# Pairing with the strand edge of a CASTOR ACT domain

An exposed β-strand edge poses a particular chemical problem. Its backbone amides and carbonyls are content with water, so a binder must replace those hydrogen bonds while fitting its side chains against the surrounding surface. Here the target is a CASTOR ACT domain-containing protein, whose edge strand lies between a helix and a partly hydrophobic sheet, with charges around the rim. All structures and effects on binding described here are computed predictions, not laboratory measurements.

Target sequence: MARMTLAVHSQLYSIHSFSPDASIAAEIFQQDMFFVGKTKDELSVVVPAELNLDSLEEESNWRCIEVIGPLGFSMTGILASVSGALADADISIFAISTFDTDYILVKRDKLSKAIIALKKKNYQITEY

Starting minibinder: GRPSRYDPRGGLAYLLFRYDPDSPDYPFKAEFFRRRDGRIEHDATLILYRDGRVEIEKDDPDVTEEELLEVLARRFGDLFLRFYRRRR

In silico complex, binder last:
Amino acid sequence: MARMTLAVHSQLYSIHSFSPDASIAAEIFQQDMFFVGKTKDELSVVVPAELNLDSLEEESNWRCIEVIGPLGFSMTGILASVSGALADADISIFAISTFDTDYILVKRDKLSKAIIALKKKNYQITEY
Amino acid sequence: GRPSRYDPRGGLAYLLFRYDPDSPDYPFKAEFFRRRDGRIEHDATLILYRDGRVEIEKDDPDVTEEELLEVLARRFGDLFLRFYRRRR
Repeated sequence: MARMTLAVHSQLYSIHSFSPDASIAAEIFQQDMFFVGKTKDELSVVVPAELNLDSLEEESNWRCIEVIGPLGFSMTGILASVSGALADADISIFAISTFDTDYILVKRDKLSKAIIALKKKNYQITEY
Repeated sequence: GRPSRYDPRGGLAYLLFRYDPDSPDYPFKAEFFRRRDGRIEHDATLILYRDGRVEIEKDDPDVTEEELLEVLARRFGDLFLRFYRRRR
């Protein structure tokens, strides 16, 4: 059985900031992966970079590392281990923890360093 | 202790978390979301500073600081605790 596998998405992602009163564009719901976080101060949206949105601010050039493994909650502690390894390497992260799995975003120019740090922790790295 | 309301197995909840080691203000910021009455709603924002100081803005008055801290310690382990322990 392979050790815990992390999948690196081939595409780039952007994190967009909108006014908290902004409407969520319908095209966002057409994406295979997106995240929306609404607070009193902000509507935050994570989408593939090819999707053009008229946002107030955009953080570009994020790559996504997805935790792949047994489905469900057998993954307890993986986010802590992955985020800890990346933090020890001084890599900024944007993490999204969901019911199904965890997603960890890192800047494109830090991806090679991130992969090295994660391989030192015996994670298997694949790309899709 | 009881399972957290932010345990994904206990309901639709998710956590957006930022760690930025170069931020001068707050290297650790988390947003807590939970399903209520068929909607995903924002419950709280937590900021953990390098000196261990914690700021929390709550949208749900029933959320406690202790609950949020326990979730972050469980989910992020040493990353969270290295800053949190610096309070003293």

The binder's first strand pairs with the target through backbone hydrogen bonds from Leu15, Phe17 and Tyr19 to target Ser97, Ala95 and Ile93, respectively. The binder's two helices meet the target's helix. Each variant is made from the best design so far and compared with it.

## The paired strand and its flanks

The Leu16Asp variant is predicted to bind far more weakly than the starting design. Leu16 rests on the target's Phe94 and Ile96, and with aspartate there is no reliable model of the complex. The likely cause is the cost of stripping water from a carboxylate against a hydrophobic patch.

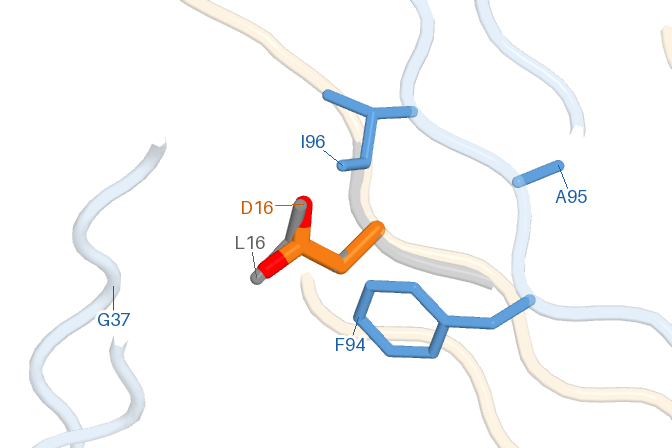
Leu16Asp near target Phe94 and Ile96, with the old side chain gray, the new one orange and target residues blue. Here and below, any dashes link polar atoms that lie close in one sampled model; the text counts only contacts that most of the models share.

Glu31Asn/Arg75Lys is predicted to do better, and both edits are carried forward. Residue 31 only grazes target Thr39 in either form. Lys75 gives up the arginine's salt bridge to target Asp102, keeps the hydrogen bonds to Ala80 and Ser97, and now packs against the target's Leu79 and Ser97. An unfavorable approach between binder Asp78 and target Asp88 also disappears. The slimmer lysine may fit better, though neither edit is tested alone.

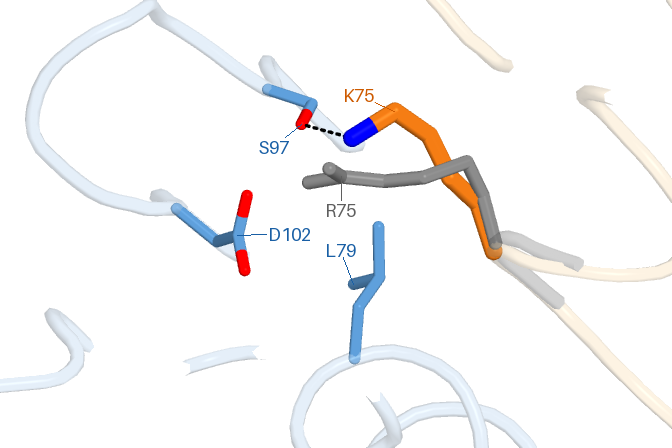
Arg75Lys with target Leu79, Ser97 and Asp102.

Asp59Asn leaves predicted binding essentially unchanged, and is not kept. The binder's Asp59 began in a salt bridge with target Lys40, but in the best design so far it merely brushes that residue, as does asparagine. Its charge seems dispensable here.

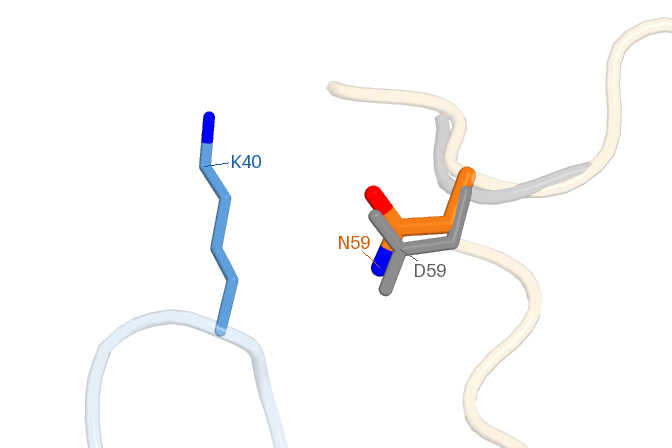
Asp59Asn beside target Lys40.

Leu15Tyr/Glu57Trp brings a large loss of predicted affinity. Tyr15 retains the backbone bond to target Ser97 and adds packing on it, while Trp57 removes a repulsion with target Asp41 but finds no stable contact. These changes look harmless and do not explain the loss. Either bulky ring might be hard for the binder to accommodate.

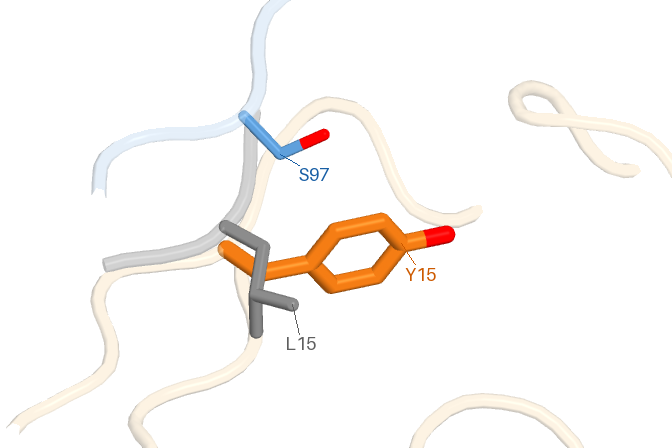
Leu15Tyr beside target Ser97.

## The helices, loops and charged rim

Once Gly77Ile is introduced, the binder is expected to hold far less tightly. Gly77 sits in the short link between its helices, just touching target Ala80. Isoleucine loses that touch, while binder residues 8 and 9 gain contacts around target Ser97 and Thr98. I suspect the turn needs a backbone conformation that is easy for glycine and difficult for a branched residue.

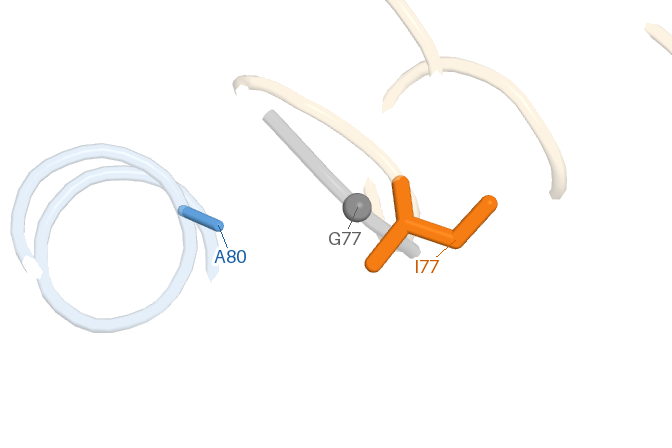
Gly77Ile near target Ala80.

The Asp20Arg/Leu79Phe variant is predicted to bind much more weakly than the best design so far. Arg20, in the loop after the paired strand, loses the aspartate's hydrogen bond to target Ser92. On the binder's second helix, Phe79 keeps the leucine's contacts with target Ser83 and Ala87 and reaches Gly84 too. The lost bond or crowding by the ring could each be responsible.

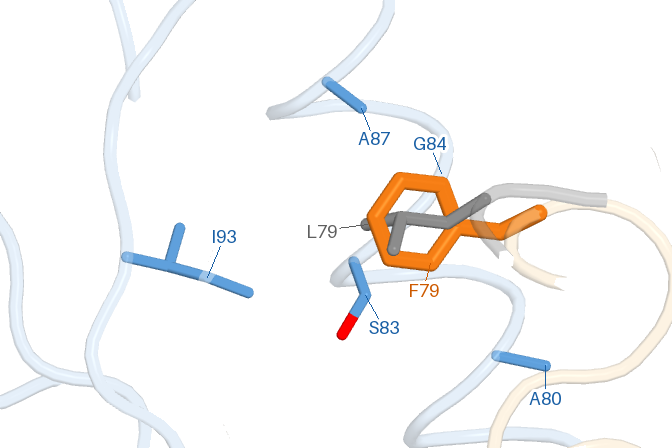
Leu79Phe against target Ser83, Gly84 and Ala87.

Pro8Asn comes out level with the best design so far in predicted binding, and is set aside. Both residues lie against target Phe99, so this loop contact apparently has no special need for a proline ring.

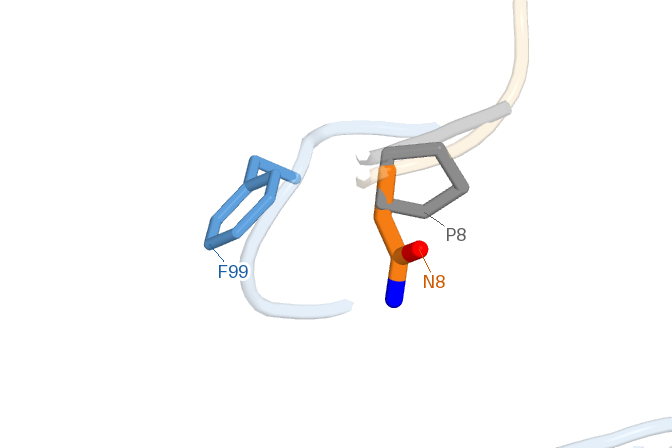
Pro8Asn beside target Phe99.

Arg18Lys/Arg82Glu sharply weakens modelled binding. On the paired strand, Lys18 preserves both the salt bridge to target Glu59 and the packing on Phe94. On the second helix, Glu82 loses the arginine's salt bridge to target Asp88. That charge reversal beside an acidic residue is the likelier cause, although the pair does not isolate it.

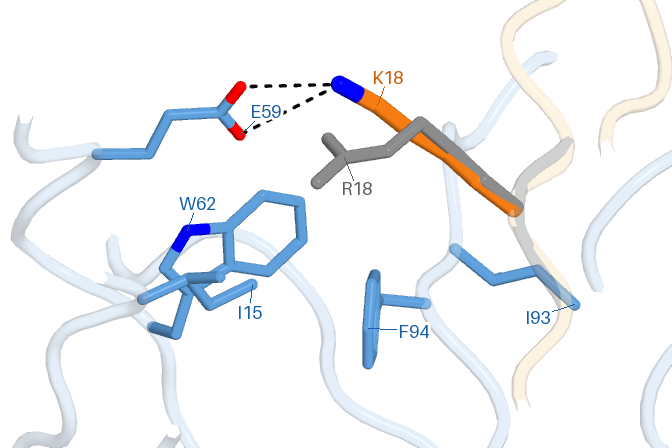
Arg18Lys with target Glu59, Trp62 and Phe94.

## Around the target's Ile96 and Ser97

Leu15Glu/Lys75Leu gives a predicted loss of affinity. Glu15 maintains the backbone pairing with target Ser97. Leu75 keeps its backbone bond to target Ala80, but loses the hydrogen bond to Ser97 and the packing on Ser97 and Leu79, and the binder's Phe76 comes away from target Ser83. Leucine lacks lysine's reach and polar tip, which may matter, as may the new charge at position 15.

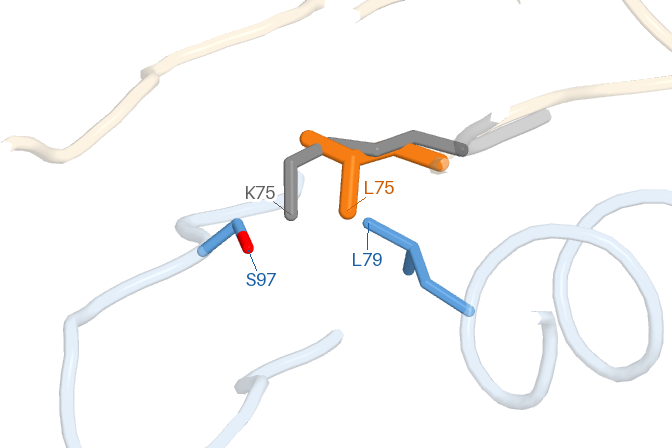
Lys75Leu with target Leu79 and Ser97.

With Leu16Val in place, the binder is predicted to be neither tighter nor weaker, so leucine stays. Valine still covers target Phe94 and Ile96. Taken with the aspartate variant, this suggests that hydrophobic character matters more here than exact length.

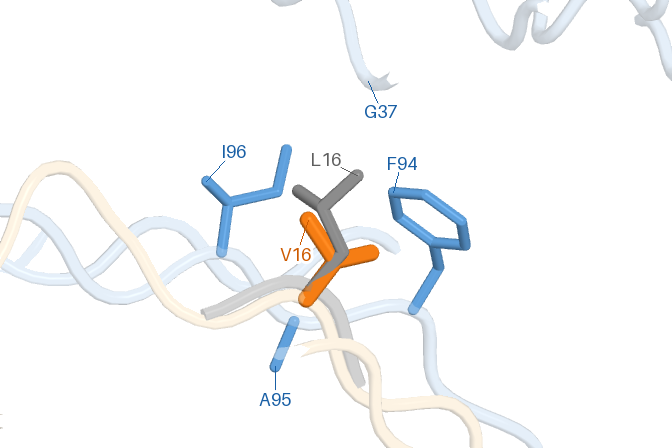
Leu16Val over target Phe94 and Ile96.

The Leu12Ile/Ala13Leu variant is predicted to bind more weakly. Residue 12 only skims target Phe99 before and after. Leu13, at the start of the strand, turns a glancing contact into a backbone hydrogen bond with Phe99, and binder Tyr14 gains packing on target Ile96. The contacts offer no explanation for the decline.

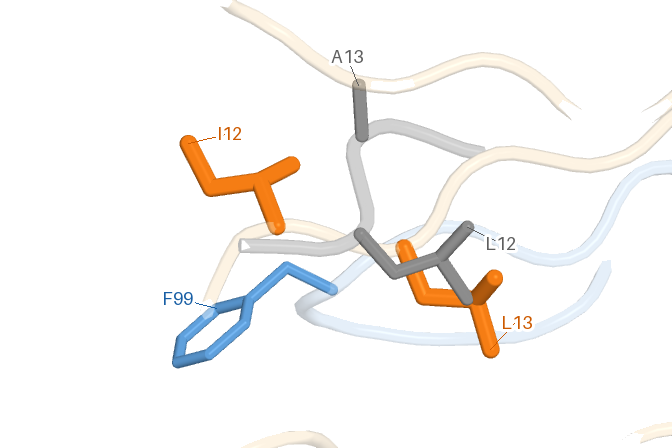
Leu12Ile and Ala13Leu near target Phe99.

Tyr14Met/Phe83Tyr is predicted to outperform the best design so far, and takes its place. Tyr14 hydrogen-bonded to the backbone of target Val36 and lay on Thr98, whereas Met14 packs on Ile96. The binder's Pro21 loses its contact with target Asp90. A flexible, nonpolar side chain plausibly suits the patch around Ile96. Binder residue 83 has no lasting target contact in either form, but it could contribute through the fold, so the credit remains shared.

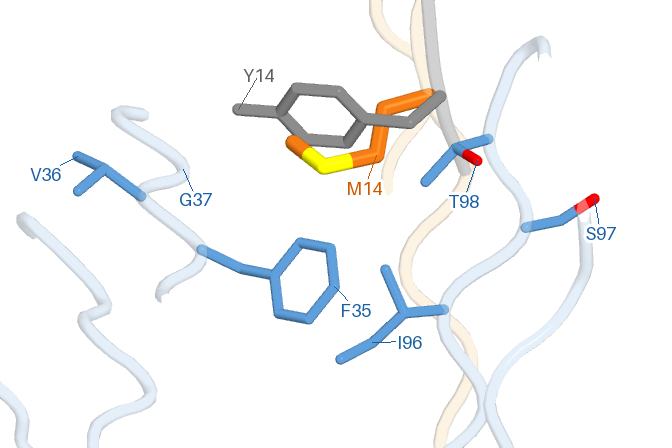
Tyr14Met among target Val36, Ile96 and Thr98.

Arg18Pro/Asp59Ala severely weakens predicted binding, leaving no dependable pose. Arg18 supplied a salt bridge to target Glu59 and packing on Phe94, while binder Asp59 hardly reached target Lys40. Proline is the stronger suspect, since it removes the charge and also puts a residue with no amide hydrogen into the paired strand.

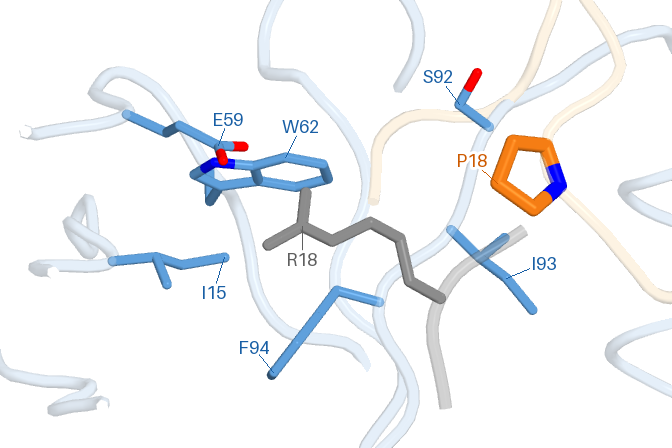
Arg18Pro laid onto the earlier design's pose, near target Glu59, Trp62 and Phe94.

## Where the strand meets the helices

Leu15Ile/Lys75Phe produces a large drop in predicted affinity. Ile15 holds the backbone bond to target Ser97. Phe75, like the earlier leucine, keeps only its backbone bond to target Ala80, and binder Phe76 again leaves target Ser83. The repeated pattern suggests that hydrophobic bulk cannot replace lysine, although both variants also alter position 15.

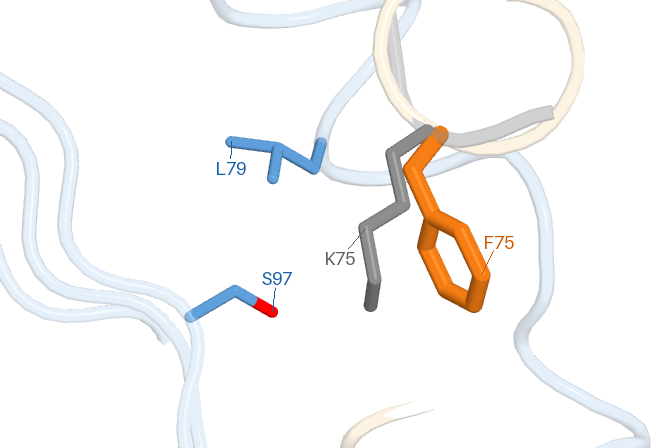
Lys75Phe with target Leu79 and Ser97.

Once His42Val/Gly77Phe is introduced, the expected binding is far weaker, and the complex cannot be placed with confidence. His42, on the binder's third strand, had rested on target Thr39, and Gly77 lay close to target Ala80. The result fits a need for glycine between the helices, though losing the histidine may add to it.

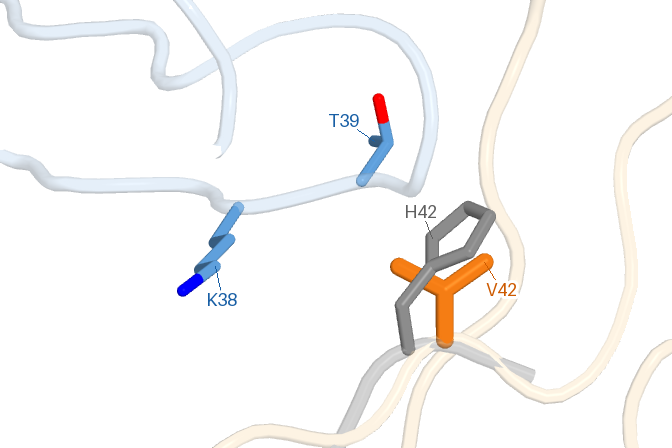
His42Val laid onto the earlier design's pose, near target Lys38 and Thr39.

The Leu16Met/Phe17Trp variant is expected to bind more weakly. Met16 still covers target Phe94 and Ile96. Trp17 keeps the phenylalanine's contacts with target Ile93 and Ala95 and extends to Leu79 and Ser83 on the target's helix. Meanwhile binder Lys75 loses its hold on target Ser97, and Phe76 loses target Ser83. The larger ring may gain its contacts by displacing its neighbors.

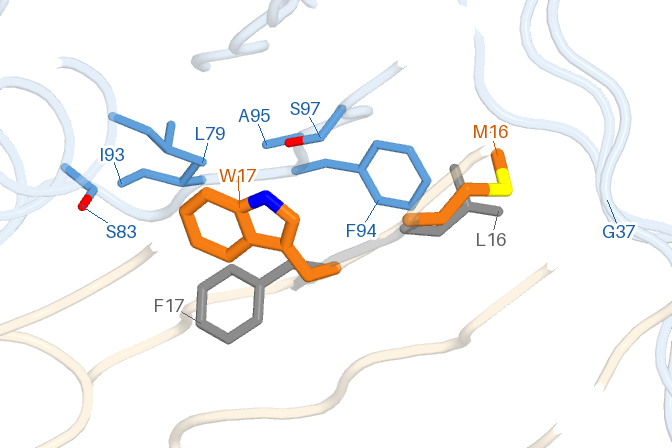
Phe17Trp and Leu16Met with target Leu79, Ser83, Ile93, Phe94 and Ala95.

Phe76Met falls far below the best design so far in predicted binding. From the binder's first helix, Phe76 spans the target's Leu79, Ser83 and Ala95, bridging helix and strand. Methionine reaches only Leu79, and binder Lys75 stops packing on target Ser97. A broad, rigid ring seems to fill this space better than a flexible chain.

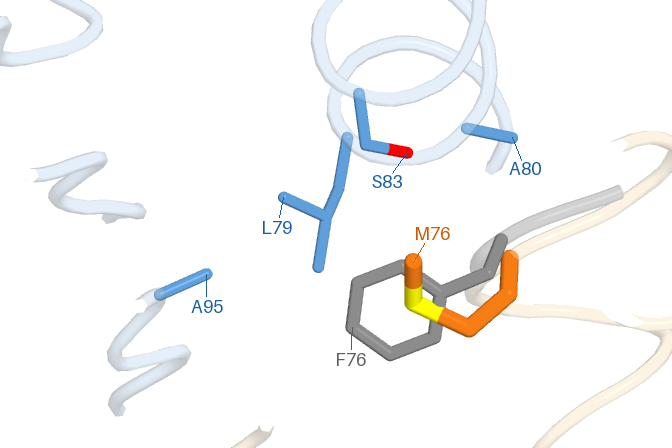
Phe76Met with target Leu79, Ser83 and Ala95.

Asp59Glu/Lys75Asn greatly weakens modelled binding. The binder's Glu59 forms a salt bridge with target Lys40 but also approaches the like charge of Asp41. Asn75 loses the lysine's hydrogen bonds and simply rests on target Ala80. The pose shifts, with binder Met14 and Leu16 leaving target Ile96, and new contacts from binder Arg2 and Arg5 apparently do not compensate. Asparagine may be too short for position 75, though either edit could drive the shift.

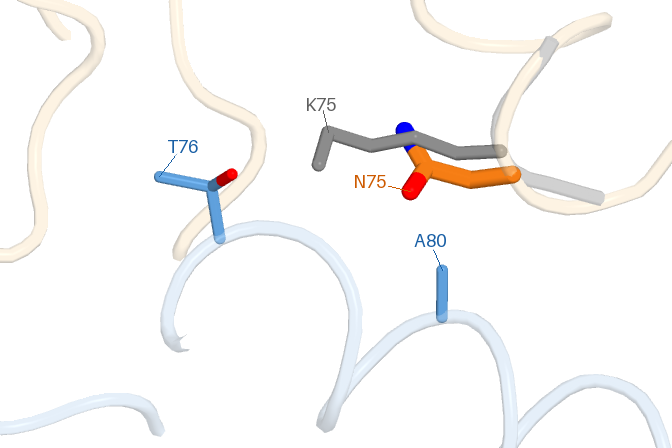
Lys75Asn near target Thr76 and Ala80, with the old binder laid onto the new pose.

Phe17Ala yields a gain in predicted affinity and is adopted. Alanine gives up the ring's packing on target Ile93 and Ala95 but keeps the backbone bond to Ala95, and binder Pro21 regains target Asp90. Less packing does not by itself explain a gain. Together with the tryptophan variant, it suggests that this spot is crowded and that a small residue lets the surrounding groups settle.

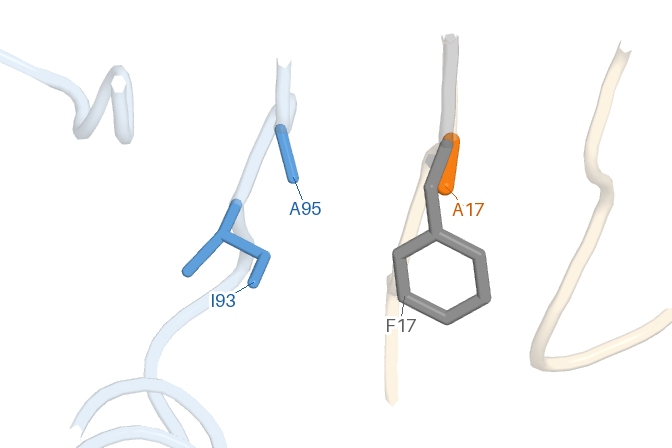
Phe17Ala beside target Ile93 and Ala95.

## The interface as a whole

The best design overall carries Tyr14Met/Phe17Ala/Glu31Asn/Arg75Lys/Phe83Tyr. Its interface is modelled with confidence, and it is predicted to bind far better than the starting design.

Final sequence: GRPSRYDPRGGLAMLLARYDPDSPDYPFKANFFRRRDGRIEHDATLILYRDGRVEIEKDDPDVTEEELLEVLARKFGDLFLRYYRRRR

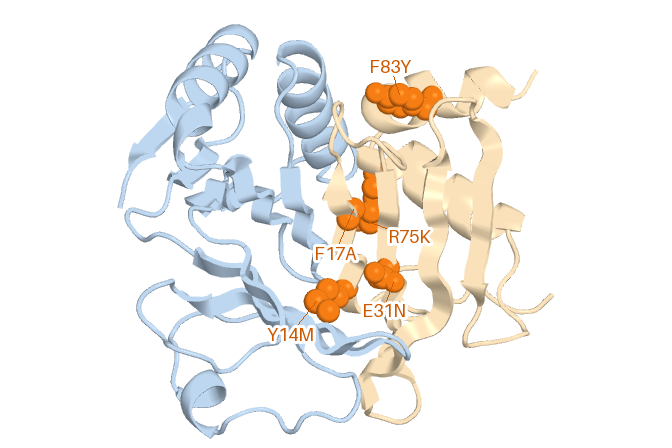
The final complex, with the target pale blue, the binder pale orange and side chains that differ from the start as orange spheres.

The predictions favor an unbroken strand in which binder residues 15, 17 and 19 pair with target Ser97, Ala95 and Ile93. Position 16 wants a hydrophobic side chain, leucine or valine, over target Phe94 and Ile96, and position 17 does best with a small one. Methionine at 14 appears to suit the same hydrophobic patch.

Against the target's helix, the clearest preferences are phenylalanine at binder position 76 and glycine at 77. Less certainly, since they come from combined edits, the predictions favor lysine at 75 reaching target Ser97, leucine at 79, aspartate at 20 beside target Ser92, and positive charges at 18 and 82 facing target Glu59 and Asp88. Binder positions 8 and 59 each tolerate asparagine.

The predictions argue against an acid on the hydrophobic patch or opposite target Asp88, proline in the paired strand, and added bulk at binder positions 17 and 77. Several variants gain contacts yet lose predicted affinity, so a new contact is worth pursuing only if the strand pairing and the packing around it stay in place.